Minibinder substitutions against an Aureispira helix-turn-helix protein

The most distinctive residue of this site is a tryptophan in a loop of the target, a broad aromatic surface beside a groove lined by helices. The target is a helix-turn-helix domain containing protein from unclassified Aureispira, and proteins of this fold commonly bind DNA. The binder is a 66-residue minibinder with two helices. Structures and binding effects alike were computed, not measured; they are plausible, but they remain predictions.

Target sequence: MTANDRVREMMEKLNIKQRDILEKEPRLRQNTLSSNLRDSVWPNGLLAAALSTHWGINLNWVYTGEGAETLQESDKQVQIAYLKQQIEDLASVTD

Starting binder sequence: MLSKSERRRRARRLLKRAIAVIGKVQAQFYELYGEEPPEKFRSVDSDDPKEAVRFLKRLFDALLSN

Here is the predicted structure of the unmutated complex.
């Protein structure tokens, strides 16, 4: 699964149209966007930044396939891991 | 080896920490699911830190499984 596949998947999941992206990032040309969505190995940096900034897509996940798909979910996972560590610390000292 | 008074002070500190973490997990439950935890997880009725930590573990398990 390529980075371009993950971008297309998230556009479908979040109902993001190409025109929505061009509206949010006027420096991005239509033909560049279309090319990045078809077969490009690397999404254009302006496209990637727009998706992260305006739709909260986790670029680490886009490029690597690892981690949460959105920044909000990534933040939730970090908070949960922190709470888990606090609970384990408490358990170890109360036993 | 801790003295009796040192053990009591330690137990009080641990209870306060456990209650604080319980509150944080309850808040996280609301953040994730848009509602308070089930009624059985809304309060702990104990002054024993071991009981509070057991309650906390059950609440956290509910957070992860919901």
């Amino acid at each position: 699964m390529t980075a371009n596949d993950r971008v297309r998947e998230m556009m479908e999941k979040l109902n993001i149209k190409q025109r929505d992206i061009l509206e949010k990032e006027p420096r991005l040309r239509q033909n560049t966007l279309s090319s990045n969505l078809r077969d490009s190995v690397w999404p254009n940096g302006l496209l990637a930044a727009a998706l992260s900034t305006h739709w909260g897509i986790n670029l680490n996940w886009v490029y690597t396939g690892e981690g949460a798909e959105t920044l909000q979910e990534s933040d939730k996972q970090v908070q949960i891991a922190y709470l888990k560590q606090q609970i384990e610390d408490l358990a170890s000292v109360t036993d | 080896m801790l003295s009796k008074s040192e053990r009591r002070r330690r137990a009080r500190r641990l209870l306060k920490r456990a209650i604080a973490v319980i509150g944080k997990v309850q808040a996280q439950f609301y953040e994730l699911y848009g509602e308070e935890p089930p009624e059985k997880f809304r309060s702990v009725d104990s002054d024993d830190p071991k009981e509070a930590v057991r309650f906390l573990k059950r609440l956290f398990d509910a957070l992860l499984s919901n």

The tryptophan is Trp42. Around it lie Gly45, Leu46, Leu59 and Tyr63, and further along the site come Leu83, Ile87 and Leu90. Charge is supplied by Glu66, Lys76 and Asp95. The starting binder had no trustworthy predicted placement on this surface, so its contacts could not be read. Each variant below was built on the incumbent, the best design up to that point.

1. The first variant combined Leu14 to Thr and Glu31 to Lys, both in the binder's helix 1, with Leu56 to Phe in helix 2. What the old residues touched was unknown. After these three substitutions, the binder was predicted to hold on to the target more loosely than the incumbent did, and the incumbent stayed. The new complex could not be placed reliably either, so there were no contacts to explain the drop, and the three effects could not be separated.

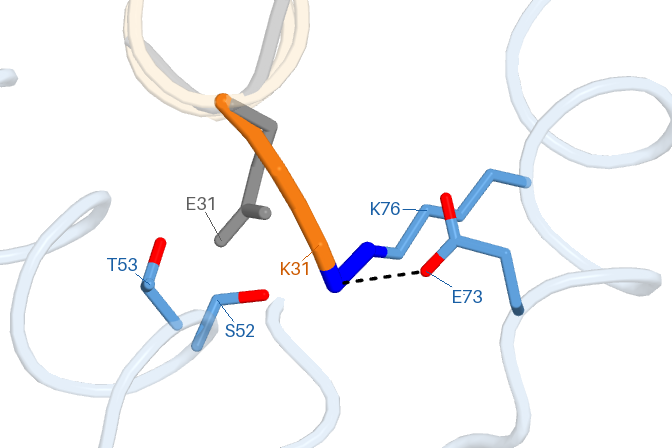
Glu31 to Lys on the binder, with the old side chain gray, the new one orange and the target's Ser52, Thr53, Glu73 and Lys76 blue; the old binder is laid onto the new pose. In every panel, a dashed line is a polar contact in that particular model; the text goes by what most predictions agree on, which may be fewer bonds.

2. The next variant paired Gly23 to Lys with Gln28 to Leu, both in helix 1. The old contacts were again unreadable. The complex formed by the target and the binder bearing this pair was predicted to be far tighter than with the incumbent, and both substitutions were carried forward. Leu28 now packed against the target's Gln79, while Lys23 made no steady contact. A greasy side chain in place of a polar one may have helped at position 28, but the pair was not split.

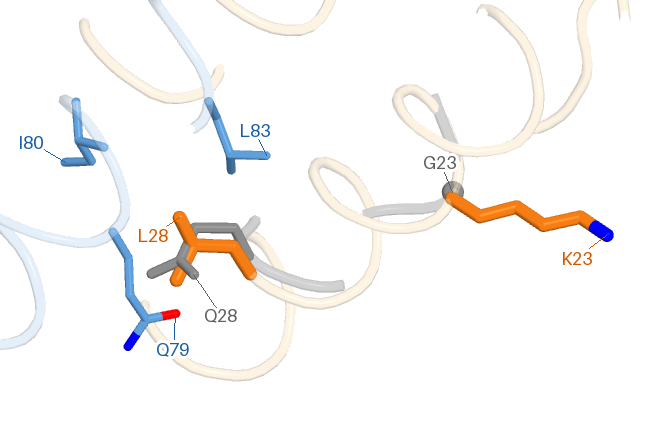
Gln28 to Leu and Gly23 to Lys on the binder, near the target's Gln79, Ile80 and Leu83.

3. This variant joined Arg17 to Met and Lys24 to Gln, in helix 1. Arg17 had rested on the target's Leu90, and Lys24 on its Leu83. With the incumbent as the baseline, the pair was predicted to lower affinity for the target, so neither was kept. Met17 and Gln24 touched the same two leucines as before. Elsewhere, the binder's Val53 gained contact with Leu90 and its Leu64 lost Ile80. These small shifts do not account for the result.

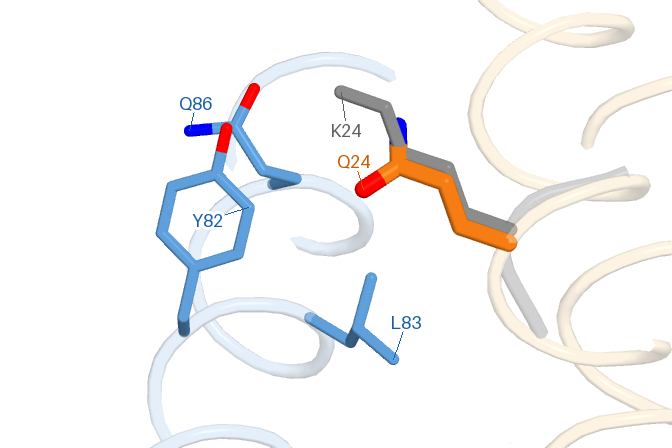
Lys24 to Gln on the binder, near the target's Tyr82, Leu83 and Gln86.

4. Here Lys24 to Val was tested alone. In the incumbent, Lys24 still lay against the target's Leu83. Predicted binding with this substitution improved greatly, and Val24 became part of the incumbent. Valine packed on Leu59, Asn60, Tyr63 and Leu83, and the binder's Lys16, Ile19 and Ala20 now reached Trp42. In exchange, Val21 lost Gln86, Leu28 lost Gln79 and Val53 lost Thr94. The likely reason is that an uncharged, greasy side chain suits this largely hydrophobic pocket better than lysine.

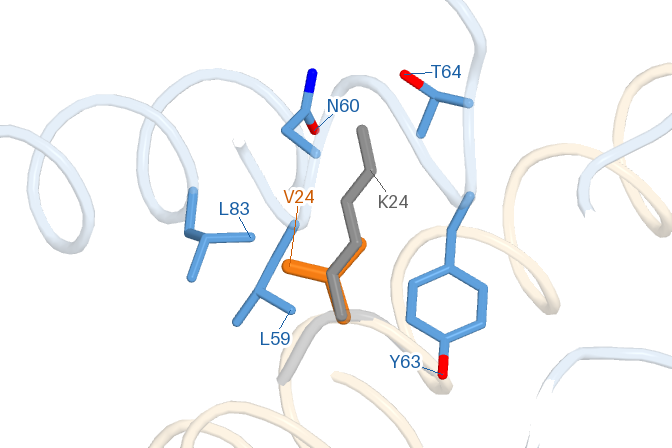
Lys24 to Val on the binder, near the target's Leu59, Asn60, Tyr63, Thr64 and Leu83; the old binder is laid onto the new pose.

5. Ala11 to Asn was a single substitution near the start of helix 1, where the alanine had no steady contact with the target. Carrying it, the binder was predicted to form an interaction with the target that about matched that of the incumbent, which stayed as it was. Asn11 touched nothing on the target either, which probably explains the flat result.

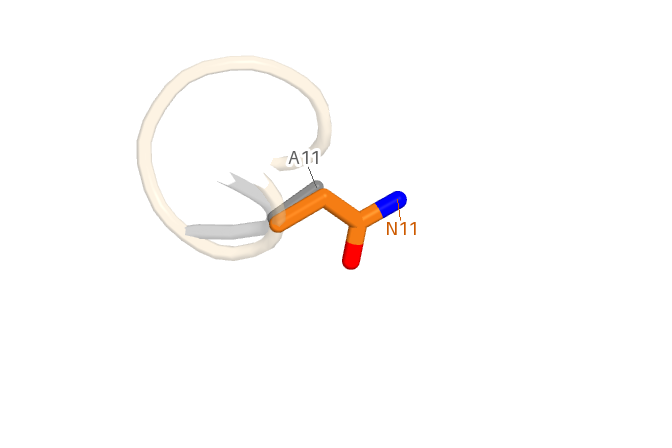
Ala11 to Asn on the binder, at a point where no target residue is close enough to be drawn.

6. Three substitutions came together: Arg17 to Lys and Glu31 to Leu in helix 1, and Leu64 to Met in helix 2. Arg17 had packed on the target's Thr64 and Leu90, formed a salt bridge with Glu66 and hydrogen-bonded to Gln86. Glu31 had hydrogen-bonded to Ser52 and Thr53 and paired with Lys76, while Leu64 had sat on Ile80. After the change, the binder was expected to hold the target more loosely than the incumbent did, and none was kept. Lys17 retained everything but the hydrogen bond to Gln86, and Met64 still met Ile80. Leu31 made only glancing contacts, with Ala49, Ser52, Thr53, Leu59 and Lys76. Leu28 traded Lys76 for Leu83, and Phe60 let go of Leu83. The lost polar contacts may have contributed, though the set does not show which mattered.

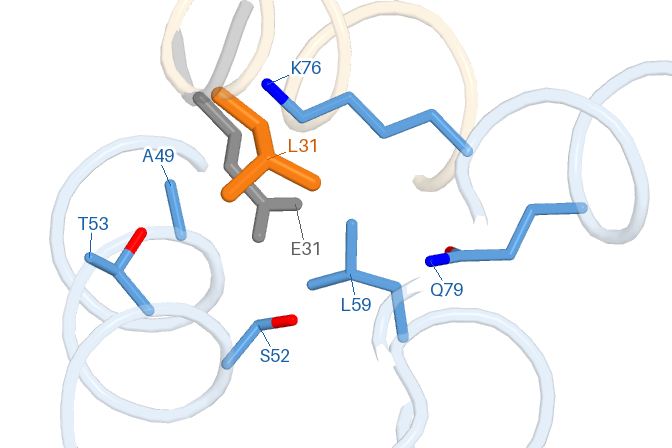
Glu31 to Leu on the binder, near the target's Ala49, Ser52, Thr53, Leu59, Lys76 and Gln79.

7. This variant carried Met1 to Ser in the loop before helix 1, with Val21 to Leu and Glu31 to Leu within that helix. Met1 had no steady contact, Val21 had packed on the target's Leu90, and Glu31 had the polar contacts just described. The complex with this variant was predicted to be about as tight as with the incumbent, which was retained. Leu21 moved to Leu83, Gln86 and Ile87, and Leu31 packed on Thr53 and Lys76. Lys50 gained Asp95 and Val53 gained Thr94, while Leu14 lost Val93, Leu28 lost Lys76 and Leu64 lost Ile80. Gains and losses may have cancelled out.

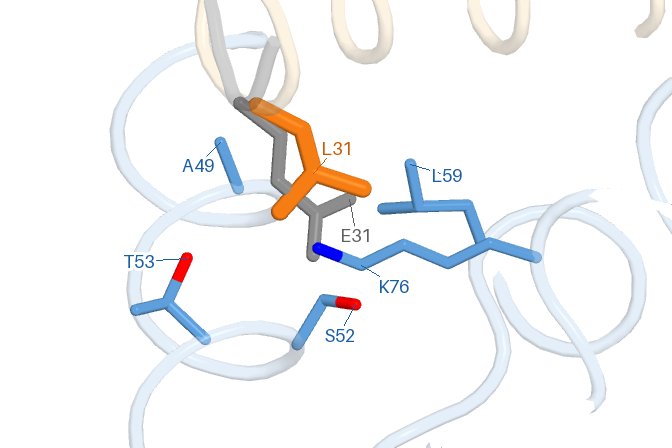
Glu31 to Leu on the binder, in the setting of this variant, near the target's Ala49, Ser52, Thr53, Leu59 and Lys76.

8. Lys16 to Arg and Tyr30 to Phe were tried together, both in helix 1. Lys16 had packed on Trp42, and Tyr30 on Gly45 and Leu46. Against the incumbent, the pair was predicted to keep affinity for the target near baseline, and it was not adopted. Arg16 only grazed Trp42, whereas Phe30 kept both of the tyrosine's contacts. The aromatic ring probably does most of the work at position 30, since losing the hydroxyl cost no listed contact.

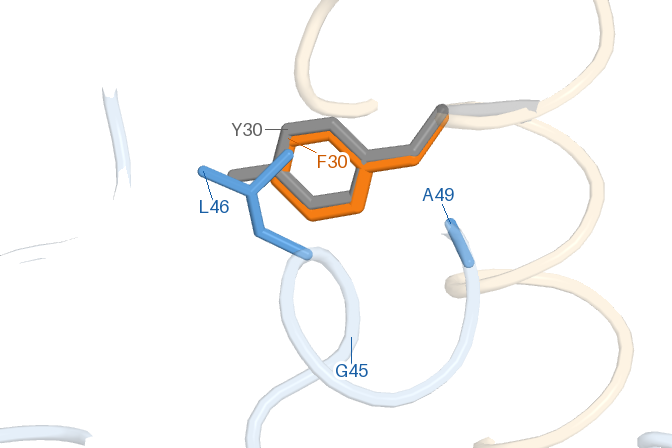
Tyr30 to Phe on the binder, near the target's Gly45, Leu46 and Ala49.

9. Helix 1 took three substitutions: Arg17 to Pro, Val24 to Tyr and Leu28 to Val. Arg17 had its contacts with Thr64, Glu66, Gln86 and Leu90; Val24 filled the pocket of Leu59, Asn60, Tyr63 and Leu83; Leu28 touched Leu59 and Lys76. Predicted binding with this set worsened greatly, and the incumbent stood. Pro17 merely brushed Leu90. Tyr24 kept the valine's contacts and added hydrogen bonds to the backbone of Asn60 and to Gln79, while Val28 moved to Gln79 and Leu83. Smaller shifts involved Ala20, Val21, Ala27 and Glu31. Proline tends to disrupt helices and cannot replace arginine's charge, which may explain much of the loss, but the three were not tested apart.

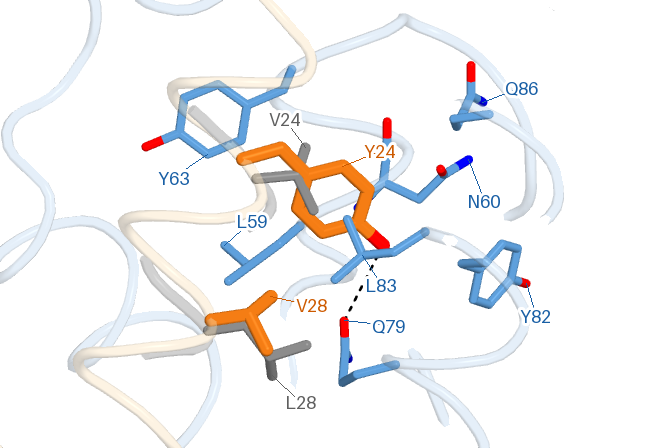
Val24 to Tyr and Leu28 to Val on the binder, near the target's Leu59, Asn60, Tyr63, Gln79, Tyr82, Leu83 and Gln86.

10. The next pair was Arg17 to Ile and Lys23 to Glu. Arg17 still held its salt bridge with Glu66 and its neighboring contacts, and Lys23 packed on Trp42 and Tyr63. Carrying both, the binder was predicted to form a far weaker interaction with the target than the incumbent, which stayed in place. The predicted placement was no longer reliable, so no new contacts could be read. Removing one positive charge and reversing another may have hurt near Glu66, but the two were not separated.

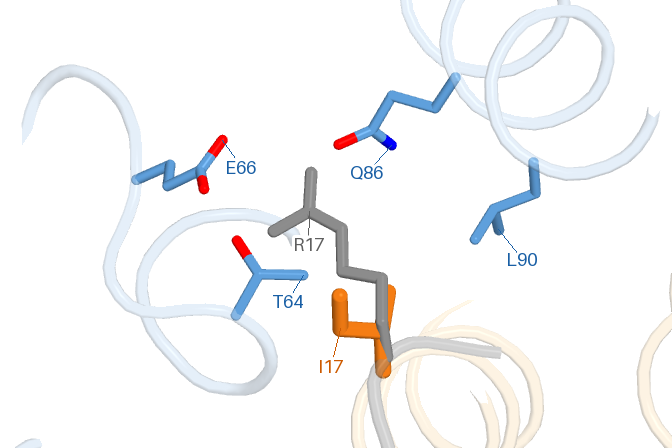
Arg17 to Ile on the binder, laid onto the earlier design's pose, near the target's Thr64, Glu66, Gln86 and Leu90.

11. Arg17 to Leu and Ala27 to Met, in helix 1, were joined by Lys57 to Arg in helix 2. Arg17 had the same contacts as before, Ala27 packed on Gly45 and Leu59, and Lys57 only skimmed Ile87 and Ala91. After these substitutions, the binder was predicted to hold the target far more loosely than the incumbent did, and all three were dropped. Again no dependable pose emerged. Leucine cannot pair with Glu66 as arginine does, a plausible part of the cause, but the share of each change is unknown.

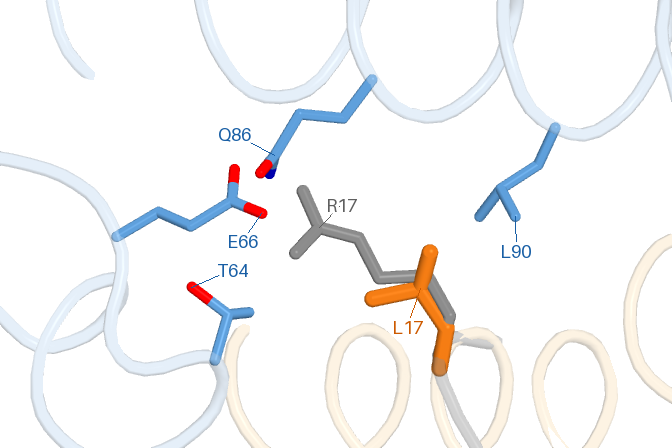
Arg17 to Leu on the binder, laid onto the earlier design's pose, near the target's Thr64, Glu66, Gln86 and Leu90.

12. This variant combined Ser5 to Glu and Val21 to Leu in helix 1 with Pro37 to Ala in the loop between the helices. Ser5 and Pro37 had no steady contact with the target, and Val21 packed on Leu90. The complex bearing all three was predicted to be tighter than with the incumbent, and all three were carried forward. Leu21 now packed on Gln86, Lys50 reached Asp95 and Val53 reached Thr94. Leu14 lost Val93, Leu28 lost Lys76 and Leu64 lost Ile80. Glu5 and Ala37 still touched nothing. The contacts do not settle which substitution helped.

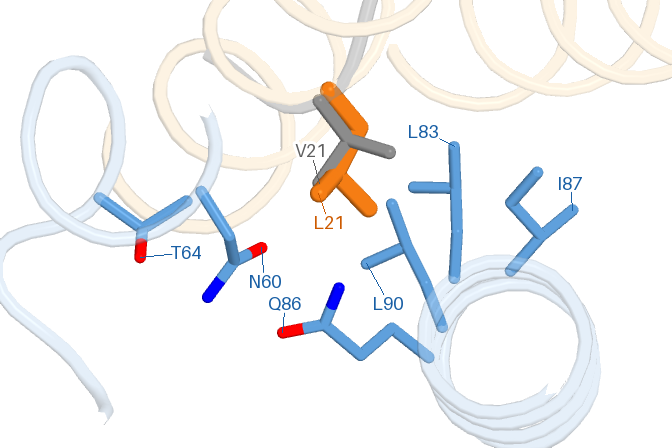
Val21 to Leu on the binder, near the target's Asn60, Thr64, Leu83, Gln86, Ile87 and Leu90.

13. Ala18 to Tyr was tested alone in helix 1, where the alanine lightly touched Leu90. Relative to the incumbent, it was predicted to lower affinity for the target greatly, and the alanine was kept. Tyr18 packed on Leu90 and Thr94 and hydrogen-bonded to Thr94 and to the backbone of Leu90 and Ala91. Yet Arg17 lost its salt bridge with Glu66, Lys50 lost Thr94 and Val53 lost Leu90. The large ring probably displaced better contacts around it.

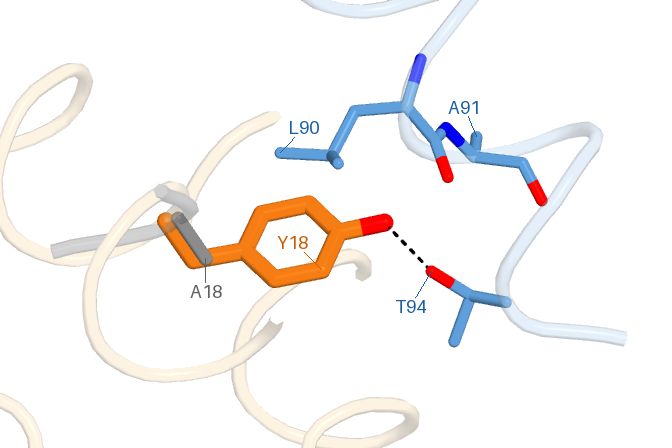
Ala18 to Tyr on the binder, near the target's Leu90, Ala91 and Thr94.

14. Three helix 2 substitutions followed: Lys50 to Val, Val53 to Ile and Leu56 to Met. Lys50 had packed on Thr94 and Asp95, Val53 on Leu90, Ala91 and Thr94, and Leu56 on Ile87. Predicted binding with the trio worsened, and the incumbent was unchanged. Val50 had no steady contact, Ile53 kept all of the valine's, and Met56 added Leu90 to Ile87. In helix 1, Val24 gained Asn60 and Val25 lost Leu83. Losing a positive side chain beside Asp95 may have contributed, though the trio was not split.

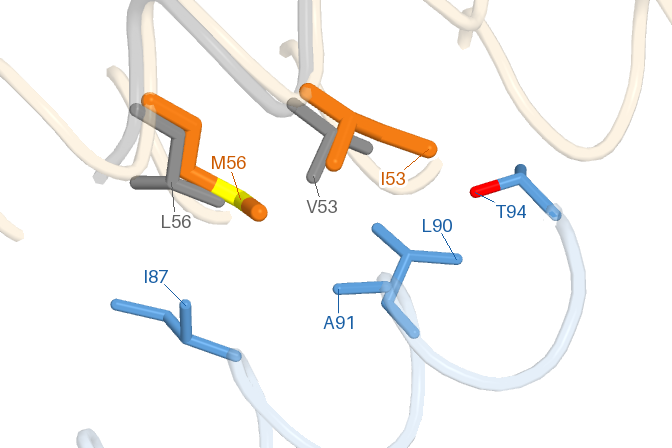
Val53 to Ile and Leu56 to Met on the binder, near the target's Ile87, Leu90, Ala91 and Thr94.

15. Leu14 to Met and Ala27 to Pro were paired in helix 1. Leu14 had light contact with Leu90, Val93 and Thr94, and Ala27 packed on Gly45 and Leu59. Carrying the pair, the binder was predicted to form a much weaker interaction with the target than the incumbent, so neither was kept. The placement could not be trusted, leaving the new contacts unknown. Proline within a helix is a likely source of trouble, but the pairing leaves this unproven.

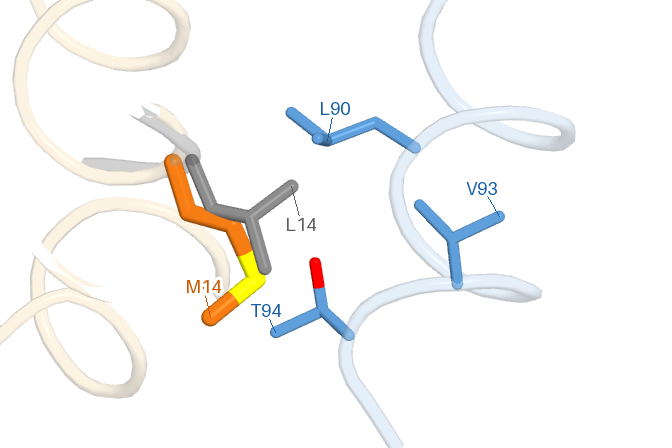
Leu14 to Met on the binder, laid onto the earlier design's pose, near the target's Leu90, Val93 and Thr94.

16. Lys16 to Tyr was a single substitution in helix 1, at a lysine packed on Trp42. After it, the binder was predicted to hold on to the target about as tightly as the incumbent did, and lysine was retained. Tyr16 also packed on Trp42. Both a long lysine chain and an aromatic ring can probably cover the tryptophan.

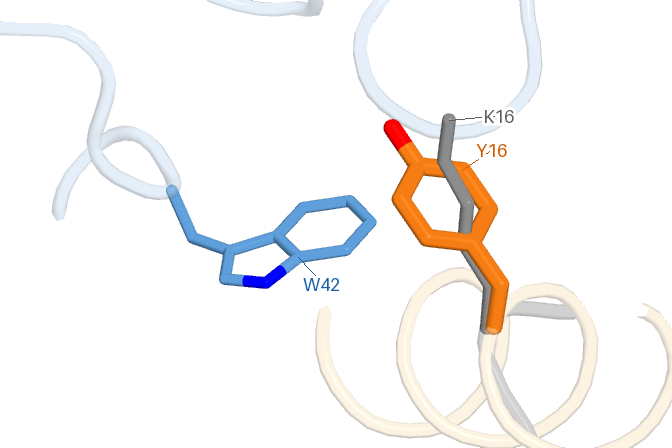
Lys16 to Tyr on the binder, near the target's Trp42.

The overall best was therefore the variant from paragraph 12, which carries Ser5 to Glu, Val21 to Leu, Gly23 to Lys, Lys24 to Val, Gln28 to Leu and Pro37 to Ala relative to the start. It was predicted to bind far better than the starting design, with a confidently modelled interface.

Final binder sequence: MLSKEERRRRARRLLKRAIALIKVVQALFYELYGEEAPEKFRSVDSDDPKEAVRFLKRLFDALLSN

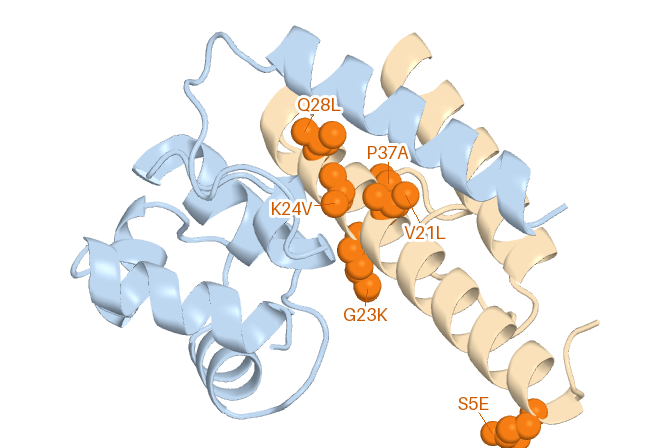
The whole final complex, with the target pale blue, the binder pale orange and the side chains that differ from the start shown as orange spheres.

What this target wants from a binder

The predictions favor a helix 1 with a greasy face. Position 24 offers the clearest lesson: valine did far better than lysine when tested alone, in a pocket formed by Leu59, Tyr63 and Leu83. Leucine at 28 belongs to the same face, though its benefit was never isolated. Around Trp42, the binder's Lys16, Ile19, Ala20 and Lys23 form a cover, and position 16 tolerated tyrosine alone. Tyr30 supplies a ring against Gly45 and Leu46, a role phenylalanine seemed able to share.

Charge matters at fewer points. Arg17 faces Glu66, and every variant that replaced it was predicted to be worse, but always alongside other changes; keeping arginine is the cautious choice. Glu31 pairs with Lys76, yet its replacement by leucine gave mixed results in combination, so its value is less certain. In helix 2, Lys50 lies near Asp95, while Val53, Leu56 and Phe60 give greasy contacts along Leu83, Ile87 and Leu90.

The predictions advise against a bulky tyrosine at position 18, where alanine fits. They also suggest caution with proline inside helix 1 and with larger residues at 27, although those changes were never tested alone. New hydrogen bonds are not enough if neighboring contacts are lost in gaining them.